Designing a minibinder for an L7Ae-like ribosomal protein

How does a small helical protein grip a surface made largely of loops and polar side chains? Exposed backbone and charged groups are already well served by water, so a binder has to replace whatever hydrogen bonds it displaces and find some nonpolar surface to cover. That is the problem posed by this site on the 50S ribosomal protein L7Ae-like protein from Bacillota.

The target sequence: MYKKNMDKEKLEQMLNTSSKVVGSKQVLKGISDSTVRCVIVASDADAQIKKRIVAQAKAYGVEIVYVASKKRLGESAGVEVSAAAVGIVEAKA

The starting minibinder, 79 residues long: SEEVMRRLRRILRAARRVPEEERPALVAGYSPRERRAFHRGLRLFLGEPISEEERRRRWDRFSPEEKRLFLSVAREALA

This is the structural model for those sequences.
């Protein structure tokens, strides 16, 4: 399975310049209602959560980006907890 | 154009007959861009009610390519 990890600096720039939703529930909802255009998934997240998010993103044609850890993703998204996934909301300036 | 609007009306009529949760299966064989355009387009026209002015504004934010993909994919997948 081919995975493409985003560079840390680019990841943080994207998260700081975009509206976002944090957490698997909000990400899954945003994929299905088309408000999320890109999903960032932590590689060390629970396998079943990863499978669900990845399958739904593929079904809806939403881009998937991987990062190494939940801890780093949470930190980069500006939350004080780990995050399994973050969704980038499509409205950009 | 009048013909594009006629095609759009047909697409939306057909889409209303399909449960929302079944829509991904209709486009499973299409590319990611095609699947995305299909779902964004249907959400725009069949999602929560919005004013005609707001719908036109959102439609105008679709790229020409995205509009073309939506109309072509939806016509084929919902045929």
């Amino acid at each position: 399975m081919y995975k493409k990890n985003m560079d840390k600096e680019k990841l943080e720039q994207m998260l700081n310049t975009s509206s976002k939703v944090v957490g698997s529930k909000q990400v899954l909802k945003g994929i299905s209602d088309s408000t999320v255009r890109c999903v960032i998934v932590a590689s060390d997240a629970d396998a079943q959560i990863k499978k669900r998010i990845v399958a739904q993103a593929k079904a809806y044609g939403v881009e998937i980006v991987y990062v190494a850890s939940k801890k780093r993703l949470g930190e980069s998204a500006g939350v004080e907890v780990s995050a399994a996934a973050v969704g980038i909301v499509e409205a950009k300036a | 154009s009048e013909e594009v609007m006629r095609r759009l009306r047909r697409i939306l009529r057909a889409a209303r007959r399909v449960p929302e949760e079944e829509r991904p299966a209709l486009v499973a064989g299409y590319s990611p861009r095609e699947r995305r355009a299909f779902h964004r387009g249907l959400r725009l026209f069949l999602g929560e009610p919005i004013s005609e002015e707001e719908r036109r504004r959102r439609w105008d934010r679709f790229s020409p390519e995205e509009k073309r993909l939506f109309l072509s994919v939806a016509r084929e997948a919902l045929a």

Every structure and binding outcome here is a computed prediction, with no experimental measurement behind it.

Helix 3 of the binder supplies most of the starting interface. Its R35, R36, H39, R40 and R43 reach the target's D33, V36, K58, Y60, G61 and E90, while P24 in helix 2 joins in at Y60. Each variant makes one mutation in the current lead, initially the starting design, and is compared with it. Mutations always refer to the binder.

R35S shortens a helix 3 arginine that hydrogen-bonds to the backbone of target K58. The predicted effect is negative, and the model cannot place the binder with confidence. Serine can donate a hydrogen bond too, but probably lacks the reach for this one.

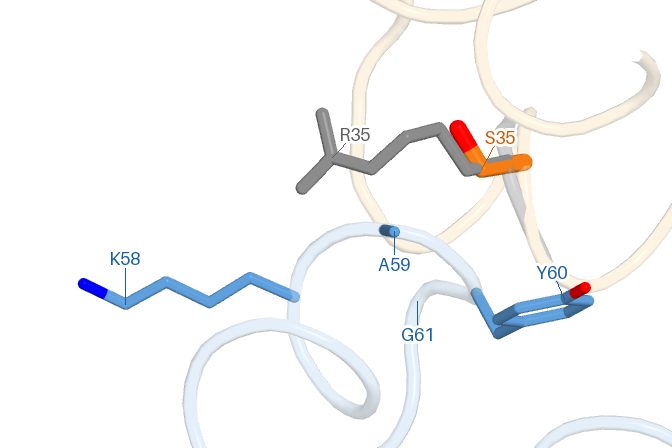
R35S beside target K58, A59, Y60 and G61, with the old side chain in gray, the new one in orange and target residues in blue. Dashes in these pictures mark polar contacts in a single prediction; the text follows the consensus of the predictions, so the two can differ.

P24A replaces the helix 2 proline that rests against target Y60. This is expected to hurt, and the binder's position becomes uncertain. Proline rings often stack well on aromatic rings, and alanine may offer too little surface to do the same. R35 and P24 both stay.

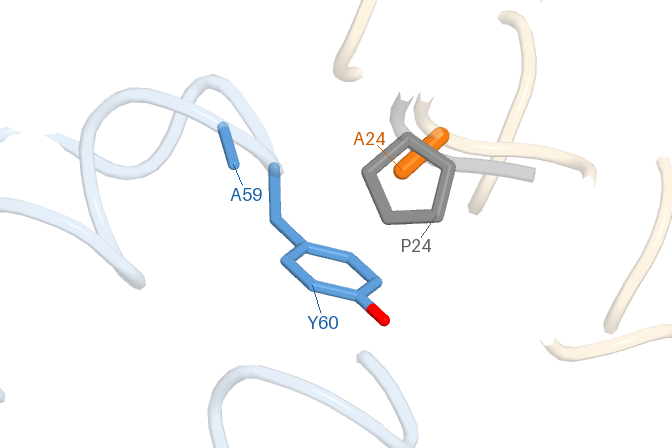
P24A with target A59 and Y60.

R35Y puts an aromatic side chain in place of the arginine bonded to the backbone of target K58. It is predicted to weaken binding, and no reliable pose emerges. With both a small and a large replacement faring worse, the position seems to need arginine's flexible reach and charged hydrogen-bonding tip.

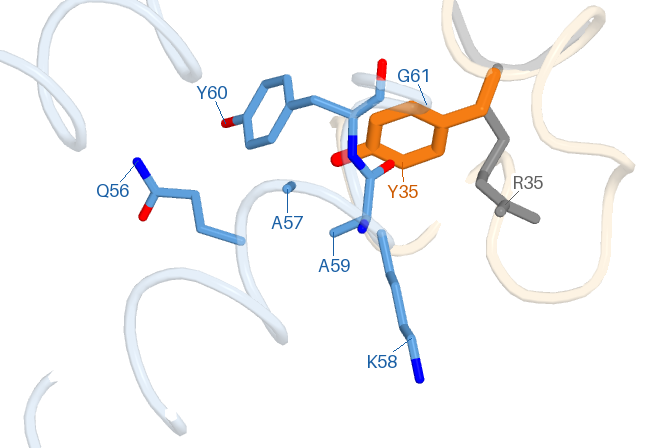
R35Y laid onto the earlier design's pose, with target Q56, A57, K58, A59, Y60 and G61.

P32Q changes a proline early in helix 3 that only grazes target G61. The predicted effect is positive. Glutamine settles against G61, plausibly because a longer, flexible side chain can lie along the backbone that glycine leaves exposed. This variant becomes the current lead.

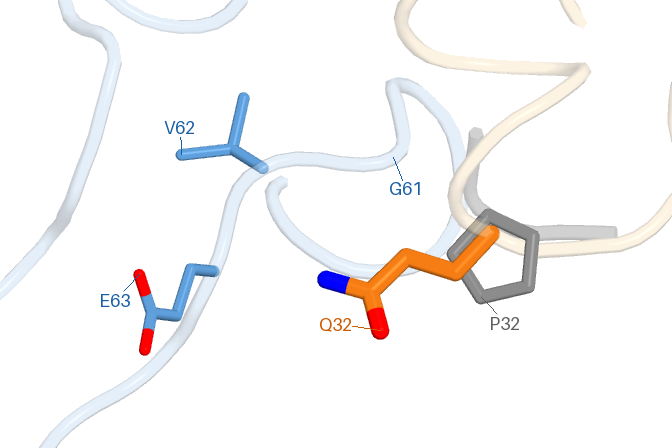
P32Q near target G61, V62 and E63.

R58Y alters a helix 4 arginine with no consistent target contact. The mutation is expected to hurt. Tyrosine finds no partner either, and a hydrogen bond that the current lead makes from binder R61 to the backbone of target K92 disappears. An aromatic ring may unsettle this edge of the interface, though the contacts give no firm explanation.

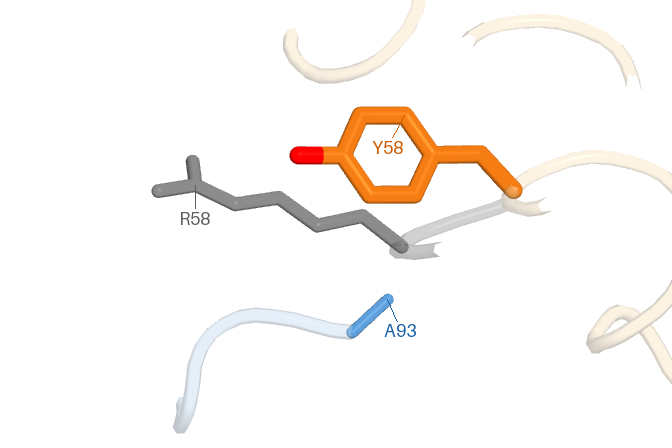
R58Y with target A93.

Q32H swaps the glutamine lying against target G61 for histidine. The predicted effect is strongly negative, leaving no trustworthy pose. A rigid ring may be unable to follow the target's backbone as glutamine does, so Q32 stays.

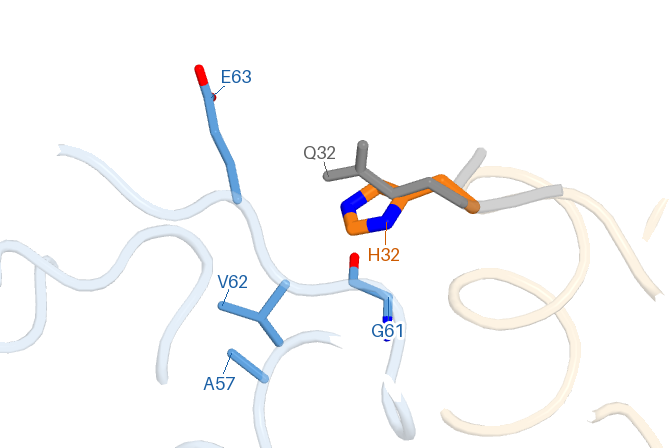
Q32H among target A57, G61, V62 and E63.

R58K revisits the helix 4 arginine that has no regular partner, this time keeping its charge. Predicted binding is essentially unchanged, and the current lead stands. Lysine brushes target A93, while the bond from binder R61 to target K92 is again lost. A flexible, positive side chain appears to suit position 58 better than tyrosine does.

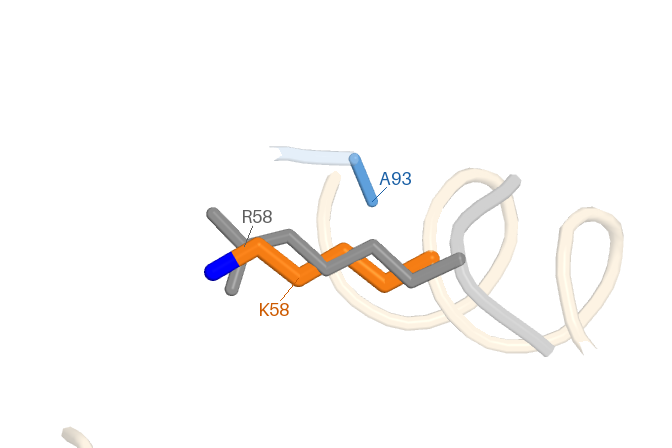
R58K with target A93.

L44A trims a helix 3 leucine that makes no lasting contact with the target. It is predicted to weaken binding. Alanine makes none either, and binder R61 loses its bond to target K92. Leucine may support the binder's own packing, an indirect role that the interface contacts cannot confirm.

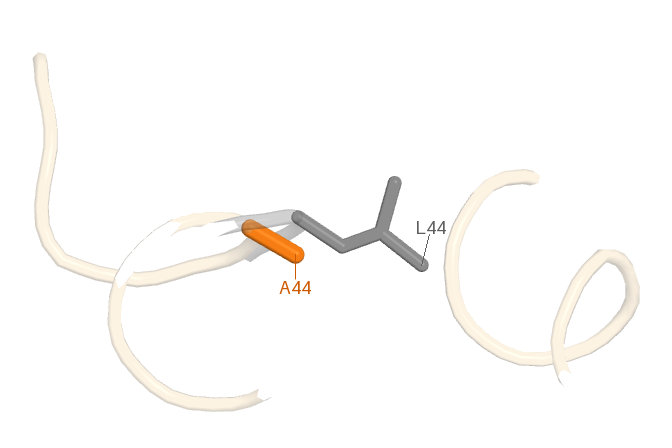
L44A, with no target residue close enough to be drawn.

R61S removes the helix 4 arginine that hydrogen-bonds to the backbone of target K92. The predicted effect is neutral, so R61 is retained. Serine has no stable contact with the target, which suggests that the bond is worth little and that its loss is a poor explanation for R58Y or L44A.

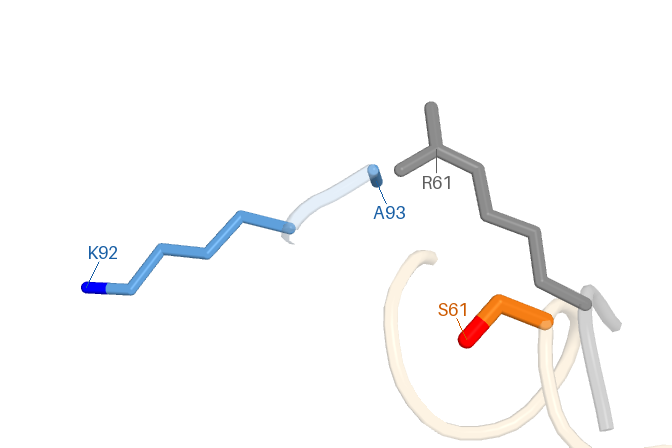
R61S beside target K92 and A93.

H39D substitutes aspartate for the helix 3 histidine that leans on target Y60. This is expected to hurt badly, and the binder can no longer be placed reliably. The likely cost is twofold: a ring contact goes, and a charge that prefers water arrives beside an aromatic surface.

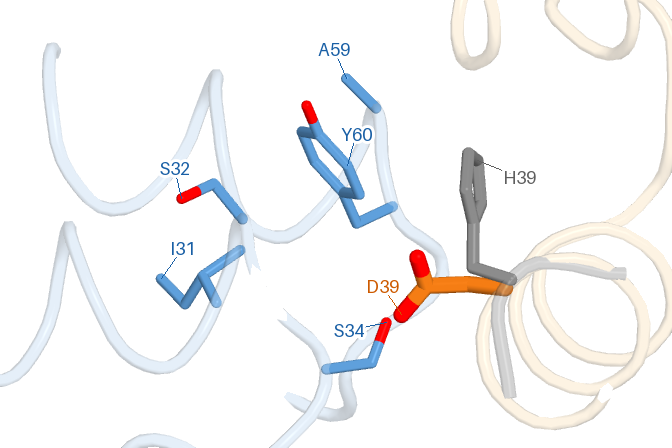
H39D laid onto the earlier design's pose, with target I31, S32, S34, A59 and Y60.

Q32N takes one methylene out of the glutamine that covers target G61. The predicted effect is negative, and the pose is uncertain. Since the amide is preserved, side-chain length is the probable issue.

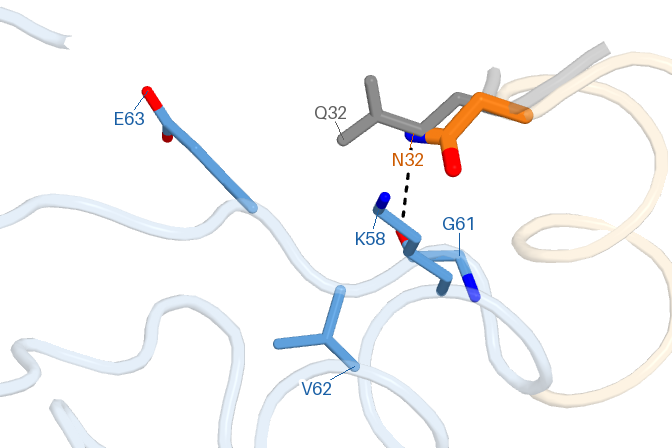
Q32N near target K58, G61, V62 and E63.

P24E puts glutamate where the helix 2 proline meets target Y60. Binding is predicted to weaken sharply, with no dependable pose. Like alanine, glutamate lacks proline's compact ring, and its charge may make it a still poorer neighbor for the tyrosine. The current lead continues to carry P32Q alone.

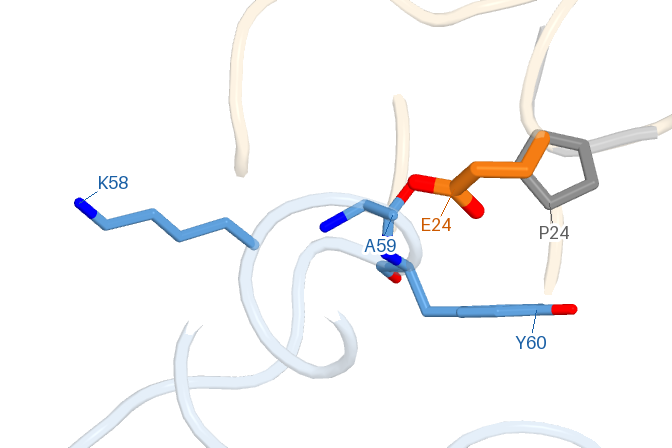
P24E laid onto the earlier design's pose, with target K58, A59 and Y60.

H39F exchanges the histidine against target Y60 for phenylalanine. It is predicted to strengthen binding. The new ring keeps the Y60 contact, although binder R61 lets go of the target K92 backbone. Phenylalanine is larger and less polar than histidine, so it probably covers the tyrosine at a lower cost in lost hydration, which also fits the aspartate result. The current lead now carries P32Q and H39F.

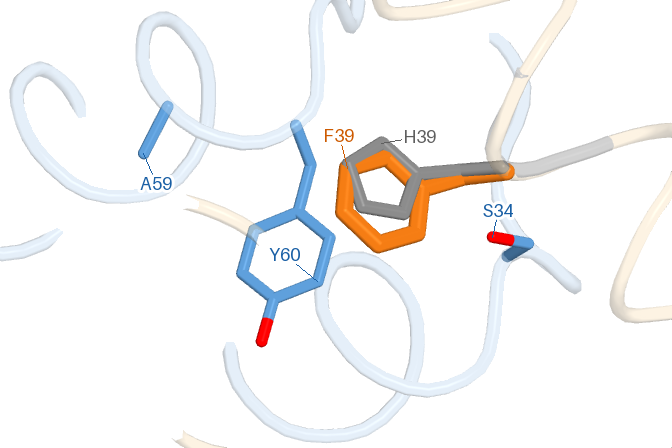
H39F with target S34, A59 and Y60.

Q32N returns in this new background, again shortening the glutamine against target G61. The predicted effect is strongly negative, and glutamine stays. This time the model does show asparagine lying on G61, so the contacts alone do not explain the drop. The shorter side chain may touch the right residue while holding its amide in a less useful place.

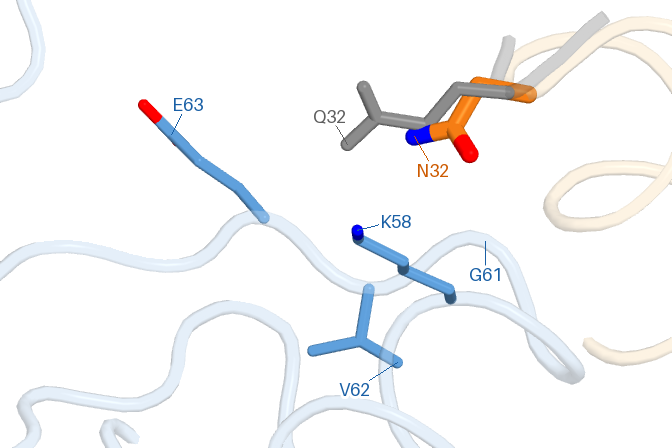
Q32N in the F39 background, near target K58, G61, V62 and E63.

A77L enlarges a helix 5 alanine that has no steady contact with the target. This is expected to hurt, and it is not carried forward. Leucine gains no contact, and nothing at the interface accounts for the result.

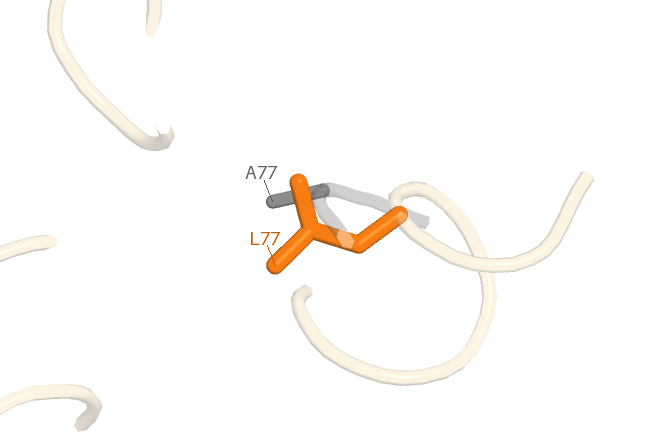
A77L, with no target residue close enough to be drawn.

E54I replaces a helix 4 glutamate, also without a regular target partner, with a branched nonpolar residue. Predicted binding stays about where it was. Isoleucine does not engage the target either, so the position seems tolerant, and the current lead keeps E54.

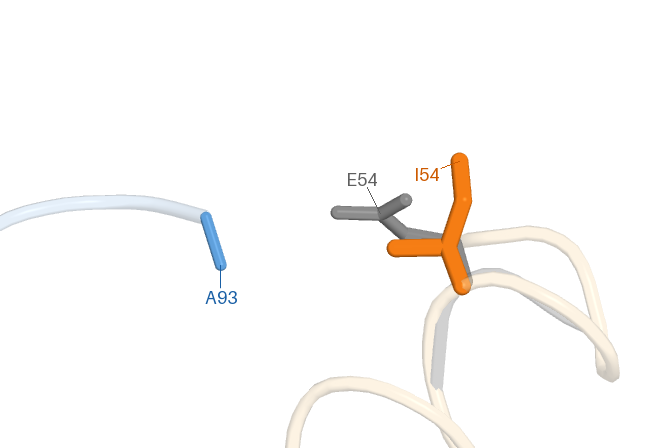
E54I with target A93.

R40L puts leucine in place of a helix 3 arginine that both lies against target E90 and forms a salt bridge with it. The predicted effect is strongly positive. Leucine keeps the packing on E90 without the salt bridge, and two contacts appear elsewhere: binder R58 hydrogen-bonds to the backbone of target A93, and binder E66 forms a salt bridge with target K92. Binder R36 also pairs with E90, so a second arginine may have been redundant. A smaller, uncharged side chain could cover the glutamate's hydrocarbon portion while letting the target's tail settle against the binder. R40L joins the current lead.

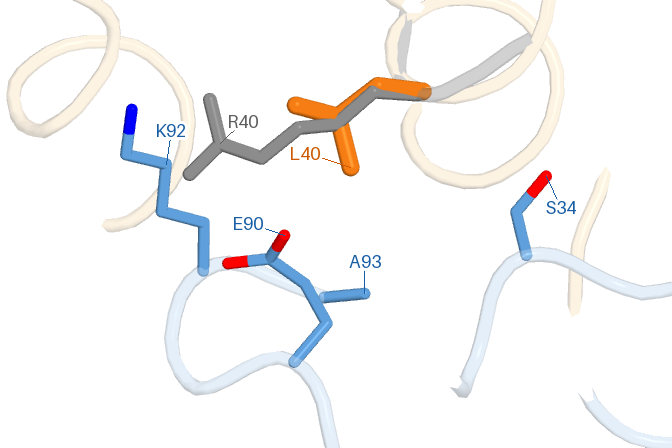
R40L among target S34, E90, K92 and A93.

The best design overall combines P32Q, H39F and R40L. It is predicted to bind much more strongly than the start, and its interface is modelled with confidence.

Its sequence: SEEVMRRLRRILRAARRVPEEERPALVAGYSQRERRAFFLGLRLFLGEPISEEERRRRWDRFSPEEKRLFLSVAREALA

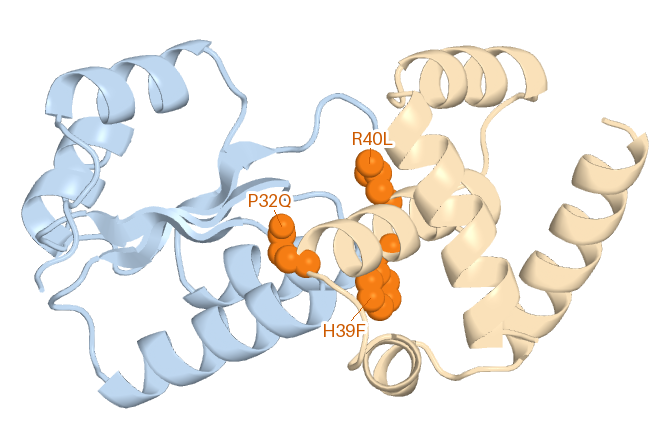
The final complex, with the target in pale blue, the binder in pale orange and the side chains that differ from the start as orange spheres.

The predictions favor a binder that meets target Y60 with nonpolar rings, proline at 24 and phenylalanine at 39, with the F39 backbone also hydrogen-bonding to target S34. At 32 they favor glutamine, which in the final model both covers target G61 and hydrogen-bonds to its backbone. At 40 they favor leucine against target E90, leaving the salt bridge to binder R36.

Long arginines supply much of the rest by reaching exposed target backbone: R35 to K58, R36 to V36, R43 to D33 and R58 to A93. R36 and R43 are never varied, so their importance rests on modelled contacts alone. At the edge, binder R61, F62 and E66 gather around target K92, though R61 looks dispensable in the earlier background where it is tested.

The changes to avoid, by these predictions, are acidic residues at 24 or 39 beside target Y60, alanine at 24, histidine or asparagine at 32, serine or tyrosine at 35, and tyrosine at 58. Positions without direct contact also deserve care, since the models prefer leucine at 44 and alanine at 77 to the replacements tried.